# Reading a minibinder's interface with a winged helix-turn-helix protein

A tryptophan on one of the target's helices offers its broad aromatic ring to a binding partner. Nearby lie a polar loop and a strand bearing glutamate, arginine and phenylalanine. The target is a winged helix-turn-helix domain-containing protein from Oscillospiraceae, and the sequence here may be just one domain of it.

Target sequence: YLPDLLTFGAVTLNRSTYQLLYQGRDQALSGKEFQLLEMMMQAPGSIIPTERFITHLWGWDTNVDTSVVWVHISNLRKKIAALGAPLEIRFVRNAGYVLEDKA

Starting minibinder, 83 residues: QSEIEELINEMKNLKGLSKDELAEIFDYAWNISNDLKARGDKKAEKFSKIVEKYAGYFSYAVDQGLSAKDILEDFKKEVEKLQ

Folding the sequences together gives this model.
Amino acid sequence: YLPDLLTFGAVTLNRSTYQLLYQGRDQALSGKEFQLLEMMMQAPGSIIPTERFITHLWGWDTNVDTSVVWVHISNLRKKIAALGAPLEIRFVRNAGYVLEDKA
Amino acid sequence: QSEIEELINEMKNLKGLSKDELAEIFDYAWNISNDLKARGDKKAEKFSKIVEKYAGYFSYAVDQGLSAKDILEDFKKEVEKLQ
Repeated sequence: YLPDLLTFGAVTLNRSTYQLLYQGRDQALSGKEFQLLEMMMQAPGSIIPTERFITHLWGWDTNVDTSVVWVHISNLRKKIAALGAPLEIRFVRNAGYVLEDKA
Repeated sequence: QSEIEELINEMKNLKGLSKDELAEIFDYAWNISNDLKARGDKKAEKFSKIVEKYAGYFSYAVDQGLSAKDILEDFKKEVEKLQ
């Protein structure tokens, strides 16, 4: 069996190790960062509302602010940049986030 | 650049902003940074470094429950220097 791998363009997410891989380099993701990126990779080209991230990561009856989601998005953006990976997490005003392949 | 000017204008109208509203400013700034890079804009490198720096400060402030007041003012000032 292959490891649980998700691919998006030239980038691979290892669901067993929480590692993001690109061209032989890797970055370890936190649990929240992993869940955010996994959700986006499973919905390629689709805008995911910020409230859906909140519900998925923290549950239905929580008062988590959107700025808390943004913290994890910001950390993901840094790790993607550190890999030199051609991915963009794009914000769509009044809608949410979408993962784009920029290769 | 017209996107950078639009960002500056949004920051002029943001007195008393919540952390959620400031997070959207940084989300928009990241979009601009990537758009500038994609078209080879000469300001792209400097702008992206400013965005990374202040997004990092803001992320820490949200994570630690600290005030973000000075972060927006300093970010705005640095972006204005590019004009």

The binder faces the tryptophan, Trp70, with its second and third helices. Every substitution is made in the binder, and each variant is compared with its parent, the best design so far. All structures and binding effects here are computed, and would need experiments to confirm them.

## 1. Glu24Val

Binder Glu24, in helix 2, rests against target Phe91. Does Glu24Val make the binder bind better?

Result: Yes, predicted binding goes up, and this variant becomes the parent. Val24 keeps the contact, and its nonpolar side chain probably suits the aromatic ring better than a charged one.

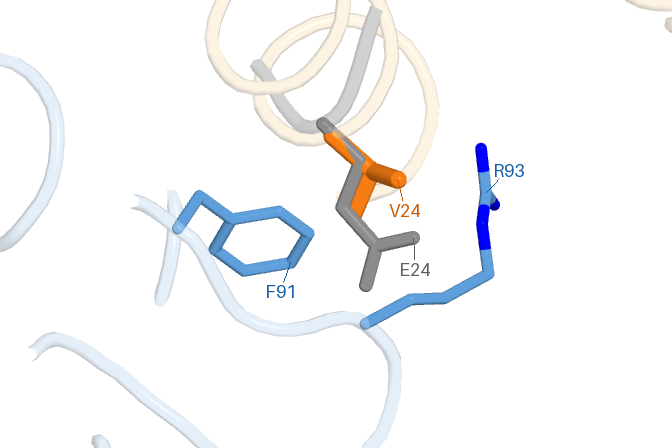
Glu24Val beside target Phe91 and Arg93, with the old side chain gray, the new one orange and target residues blue. Here and below, any dashes link polar atoms that lie close in one sampled model; some don't hold up in repeat predictions, and the text doesn't count them.

## 2. Glu10Gln and Phe58Gly

Binder Glu10, in helix 1, forms a salt bridge with target Arg93, while Phe58, in helix 3, lies against target Trp70. Do Glu10Gln and Phe58Gly raise binding?

Result: They don't; predicted binding falls sharply, so the parent stays. Gln10 has no lasting contact and Gly58 hardly reaches the tryptophan. Elsewhere, binder Asp20 loses contacts and Tyr28 gains some. Losing either the charge or the ring could be responsible.

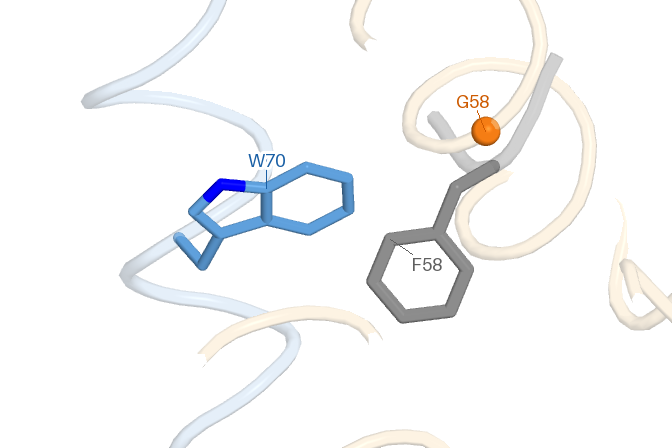
Phe58Gly beside target Trp70.

## 3. Phe58Trp

Phe58Trp enlarges the binder ring that meets target Trp70. Does this variant retain less affinity than the parent?

Result: Yes, it is predicted to retain far less, and is dropped. Trp58 still meets the tryptophan, which gains a hydrogen bond to the backbone of binder Ala23, but binder Asp20 loses contacts with target Thr66 and Ser67. The extra bulk may shift how the binder sits.

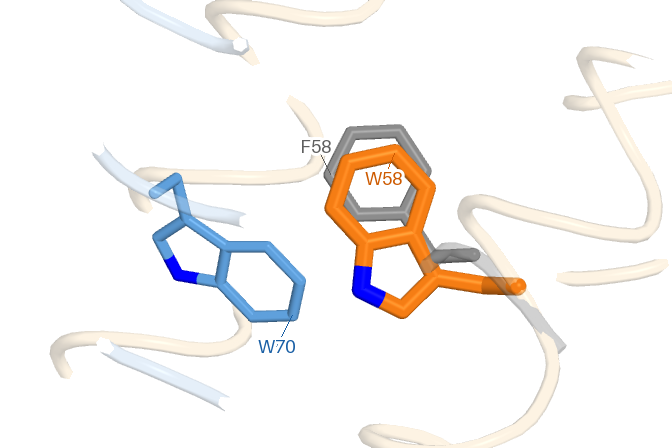
Phe58Trp next to target Trp70.

## 4. Asn31Glu

Binder Asn31, in helix 2, touches target Arg90 and Phe91 and hydrogen-bonds to the latter's backbone. Which way does Asn31Glu move binding?

Result: Steeply downward in the prediction, so Asn31 stays. Glu31 keeps the backbone bond but loses the packing. Binder Trp30 gains contacts on the strand, while Asp35 loses its salt bridge to target Arg90. A longer, charged side chain seems to fit this strand poorly.

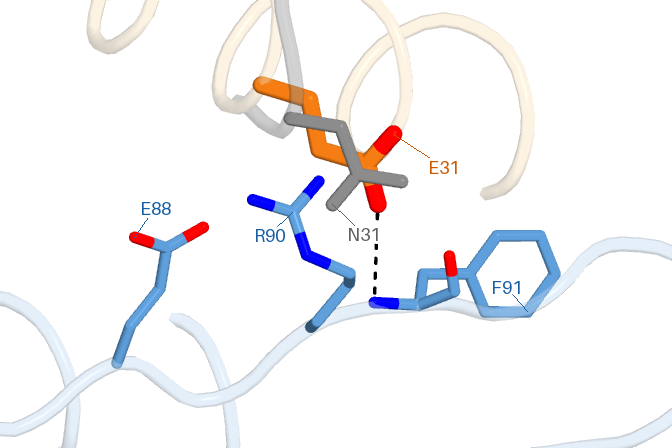
Asn31Glu with target Glu88, Arg90 and Phe91.

## 5. Ala23Arg and Ser59Asn

Binder Ala23, in helix 2, sits against target Ser67 and Trp70, and binder Ser59 meets the same tryptophan from helix 3. What do Ala23Arg and Ser59Asn do to binding?

Result: They greatly impair predicted binding, and neither is kept. Asn59 adds contacts with target Val71, Ser74 and Asn75, but Arg23 loses target Ser67, and binder Asp20 lets go of target Thr66. Arginine may be too large here, though neither substitution is tested alone.

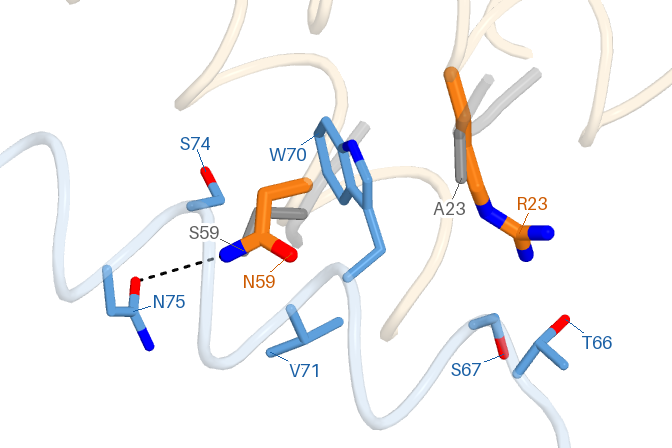
Ala23Arg and Ser59Asn among target Ser67, Trp70, Val71 and Asn75.

## 6. Glu10Gln and Phe58Trp

Glu10Gln neutralizes the binder's partner for target Arg93, and Phe58Trp enlarges the ring against target Trp70. Does the pair bind better?

Result: No, it is predicted to bind far worse, and the parent stands. No reliable bound arrangement emerges, so there are no contacts to interpret. The outcome agrees with that of Phe58Trp alone.

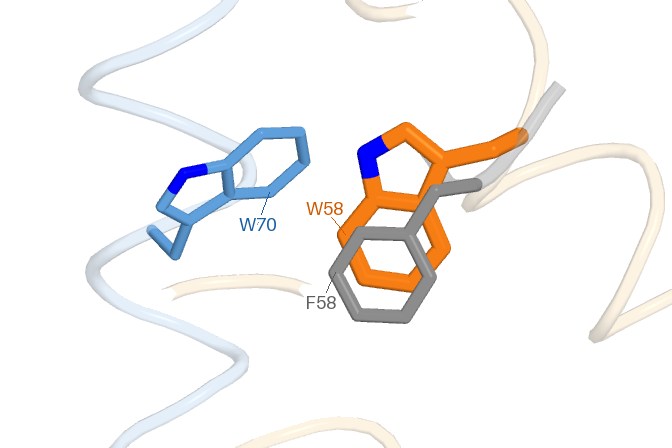
Phe58Trp with target Trp70.

## 7. Asn31Tyr

Asn31Tyr puts an aromatic ring where the binder's small amide meets target Arg90 and Phe91. Does it raise binding?

Result: It doesn't; it lowers predicted binding greatly and is set aside. The binder cannot be placed on the target with confidence. Together with Asn31Glu, this suggests little room for a larger side chain.

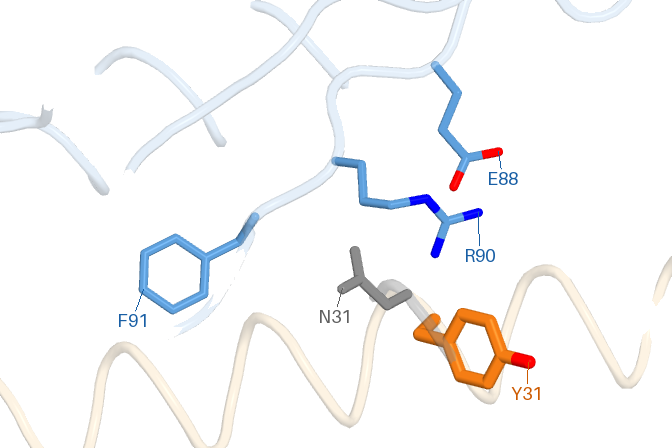
Asn31Tyr beside target Glu88, Arg90 and Phe91.

## 8. Lys19Asn and Asn31Tyr

Binder Lys19, early in helix 2, only grazes target Ser67. With Lys19Asn joining Asn31Tyr at the target strand, does the variant retain less affinity than the parent?

Result: Yes, computed affinity is far lower, and both are dropped. The bound arrangement is again uncertain. Asn31Tyr could account for the loss by itself, so little is learned about position 19.

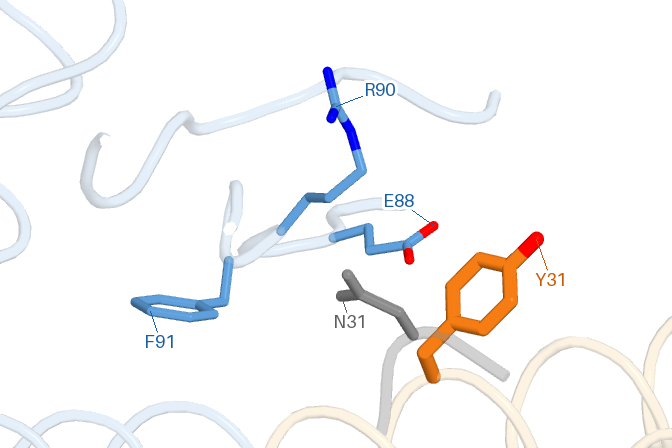
Asn31Tyr near target Glu88, Arg90 and Phe91.

## 9. Ser59Tyr and Val62His

In binder helix 3, Ser59 touches target Trp70, and Val62 touches target Ser67 and Val71. In which direction do Ser59Tyr and Val62His take binding?

Result: Downward: predicted binding deteriorates, and the parent stays. Tyr59 adds target Val71 and a hydrogen bond to target Asn75, while His62 adds target Val68 and a hydrogen bond to target Ser67. These gains do not explain the decline.

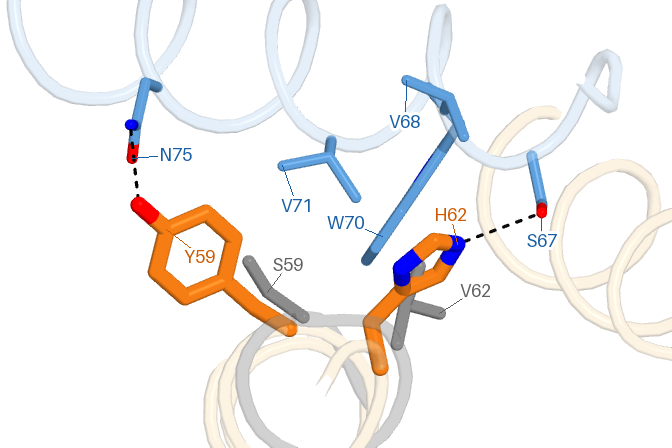
Ser59Tyr and Val62His with target Ser67, Val68, Trp70, Val71 and Asn75.

## 10. Phe26Val

Binder Phe26, in helix 2, leans on target Trp70. What does Phe26Val do to binding?

Result: It severely impairs modelled binding and is not kept. Val26 still touches the tryptophan, but binder Asp20 loses contacts with target Thr66 and Ser67. Valine is smaller and less suited to helices, so it may support this surface less well.

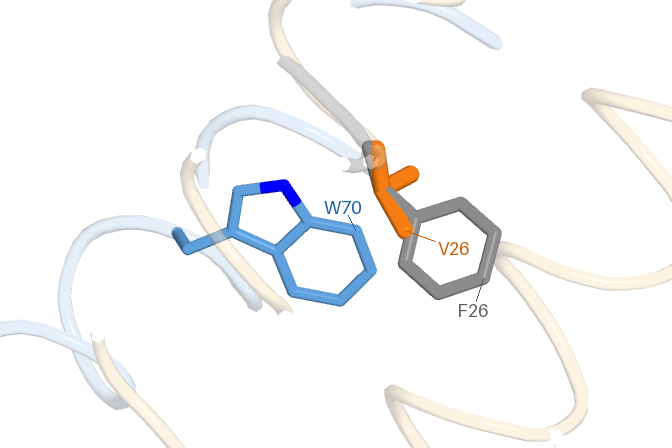
Phe26Val beside target Trp70.

## 11. Lys19His and Asp20Ser

In helix 2, binder Lys19 brushes target Ser67. Its neighbor Asp20 hydrogen-bonds to target Thr66 and Ser67 and lies near target Asp65. Do Lys19His and Asp20Ser improve binding?

Result: Yes, predicted binding goes up, and both pass into the new parent. His19 and Ser20 only skim this region. Relieving repulsion between the aspartates may outweigh the lost hydrogen bonds, although the two substitutions cannot be judged separately.

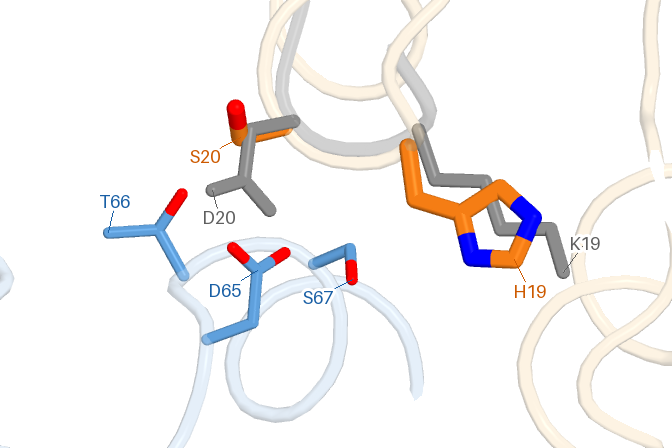
Lys19His and Asp20Ser near target Asp65, Thr66 and Ser67.

## 12. Asp27Asn and Tyr28Leu

In helix 2, binder Asp27 forms a salt bridge with target Arg77, touches target Phe91 and hydrogen-bonds to target Tyr97. Binder Tyr28 scarcely reaches target Phe91 and Arg93. Do Asp27Asn and Tyr28Leu raise binding?

Result: They do in the prediction, and this variant becomes the parent. Asn27 trades the salt bridge for a hydrogen bond and keeps its other contacts, while Leu28 settles against target Phe91. Better nonpolar packing or a more easily buried neutral amide could each contribute.

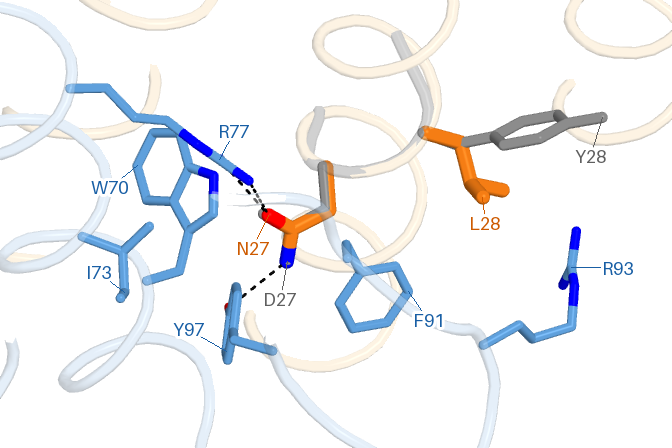
Asp27Asn and Tyr28Leu among target Arg77, Phe91, Arg93 and Tyr97.

## 13. Glu10Lys and Ala55Val

Binder Glu10 pairs with target Arg93, and Ala55, in binder helix 3, abuts target Trp70. Does a variant with Glu10Lys and Ala55Val retain less affinity?

Result: Yes, it is expected to retain less, so the parent stays. Lys10 puts a positive charge near the arginine, and Val55 still touches the tryptophan. Repulsion is a plausible cause, though crowding by valine is also possible.

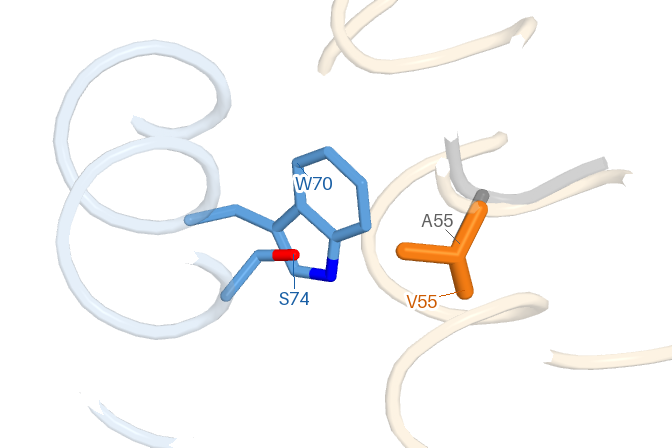
Ala55Val beside target Trp70 and Ser74.

## 14. Trp30Phe

Binder Trp30, in helix 2, lies against target Arg77. Which way does Trp30Phe shift binding?

Result: Downward: computed binding weakens, and Trp30 stays. Phe30 keeps the arginine contact and, along with binder Asn27, now touches target Trp70, while binder Ser59 no longer does. The smaller ring may cover the arginine less effectively.

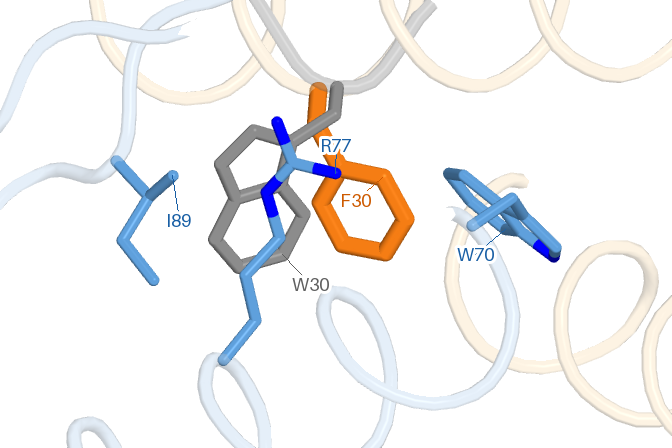
Trp30Phe with target Trp70, Arg77 and Ile89.

## 15. Leu28Asp

Binder Leu28 rests on target Phe91. What does Leu28Asp do to binding?

Result: It impairs predicted binding and is dropped. Asp28 forms a salt bridge with target Arg93 but gives up the ring contact. Nonpolar packing appears to be worth more here, perhaps because charges must shed water to pair.

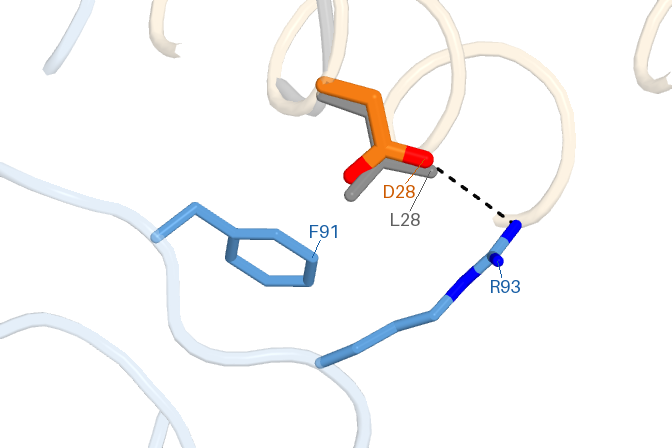
Leu28Asp beside target Phe91 and Arg93.

## 16. Glu10Arg and Asn27Ser

Binder Glu10 pairs with target Arg93, and binder Asn27 hydrogen-bonds to target Arg77 and Tyr97. Do Glu10Arg and Asn27Ser strengthen binding?

Result: No, predicted binding is far worse, and neither is kept. Arg10 meets the like-charged target Arg93. Ser27 touches target Phe91 and hydrogen-bonds to target Trp70, but loses the asparagine's bonds. Repulsion and shorter reach may both matter.

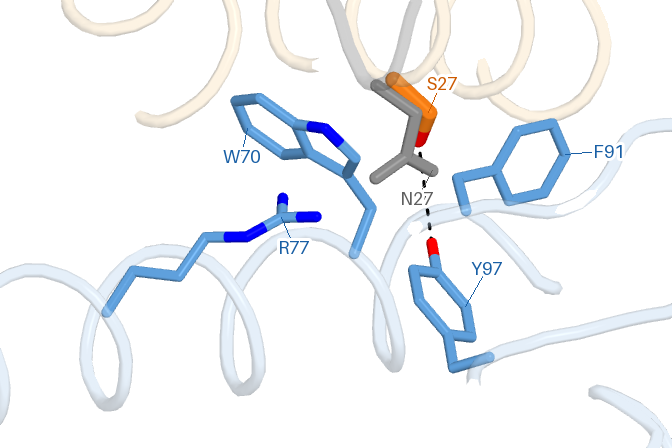
Asn27Ser among target Trp70, Arg77, Phe91 and Tyr97.

## 17. Asp35Glu and Phe58Tyr

Binder Asp35, in helix 2, pairs with target Arg90 near the like-charged target Glu88, and binder Phe58 meets target Trp70. Do Asp35Glu and Phe58Tyr raise binding?

Result: They don't; predicted binding drops greatly, and the parent stands. The salt bridge and ring contact both survive, so the contacts offer no clear explanation. Position 58 may be sensitive even to an added hydroxyl, but Glu35 could share the blame.

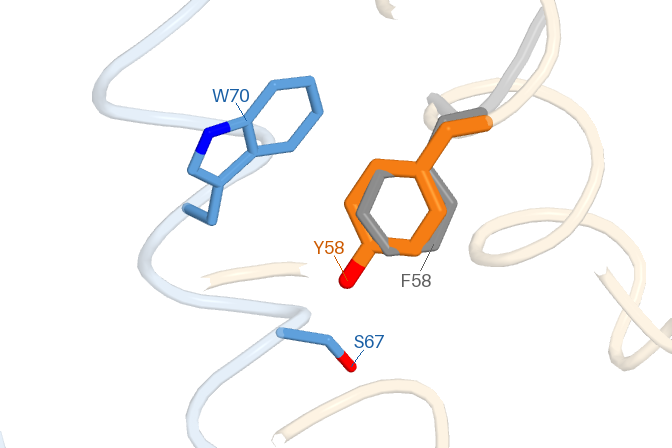
Phe58Tyr beside target Ser67 and Trp70.

## What this target wants

The best design is variant 12, which carries Lys19His, Asp20Ser, Glu24Val, Asp27Asn and Tyr28Leu. It is predicted to bind far better than the starting design, with a confidently modelled interface.

Final sequence: QSEIEELINEMKNLKGLSHSELAVIFNLAWNISNDLKARGDKKAEKFSKIVEKYAGYFSYAVDQGLSAKDILEDFKKEVEKLQ

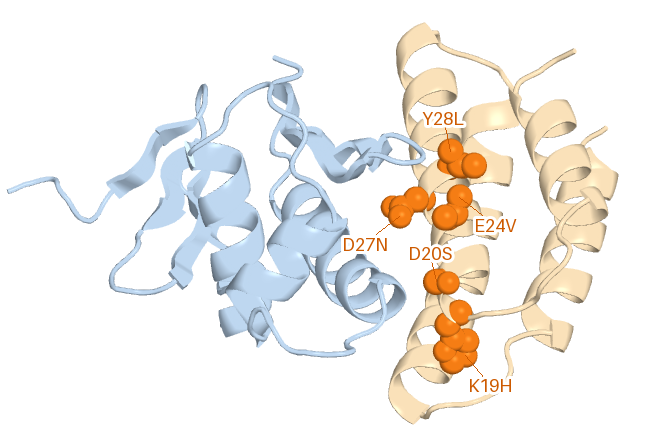
The final complex, with the target pale blue, the binder pale orange and side chains that differ from the start as orange spheres.

The predictions favor surrounding target Trp70 with binder Phe26 and Phe58 and the small Ala23, Ala55 and Ser59, with Val62 alongside. Every variant that alters this group fares worse, although only Phe26Val and Phe58Trp are tested alone.

Around target Phe91, they favor aliphatic side chains at binder positions 24 and 28 and asparagines at 27 and 31. Asn27 bonds to target Arg77 and Tyr97, and Asn31 to the strand's backbone. Binder Trp30 is preferred to phenylalanine against target Arg77.

On the less direct evidence of paired substitutions, they favor acidic binder residues at 10 and 35, facing target Arg93 and Arg90, and a small neutral one at 20, near target Asp65. They disfavor positive charge at binder position 10, negative charge at 28, larger side chains at 31, and added bulk around the target's tryptophan, even when it brings new contacts.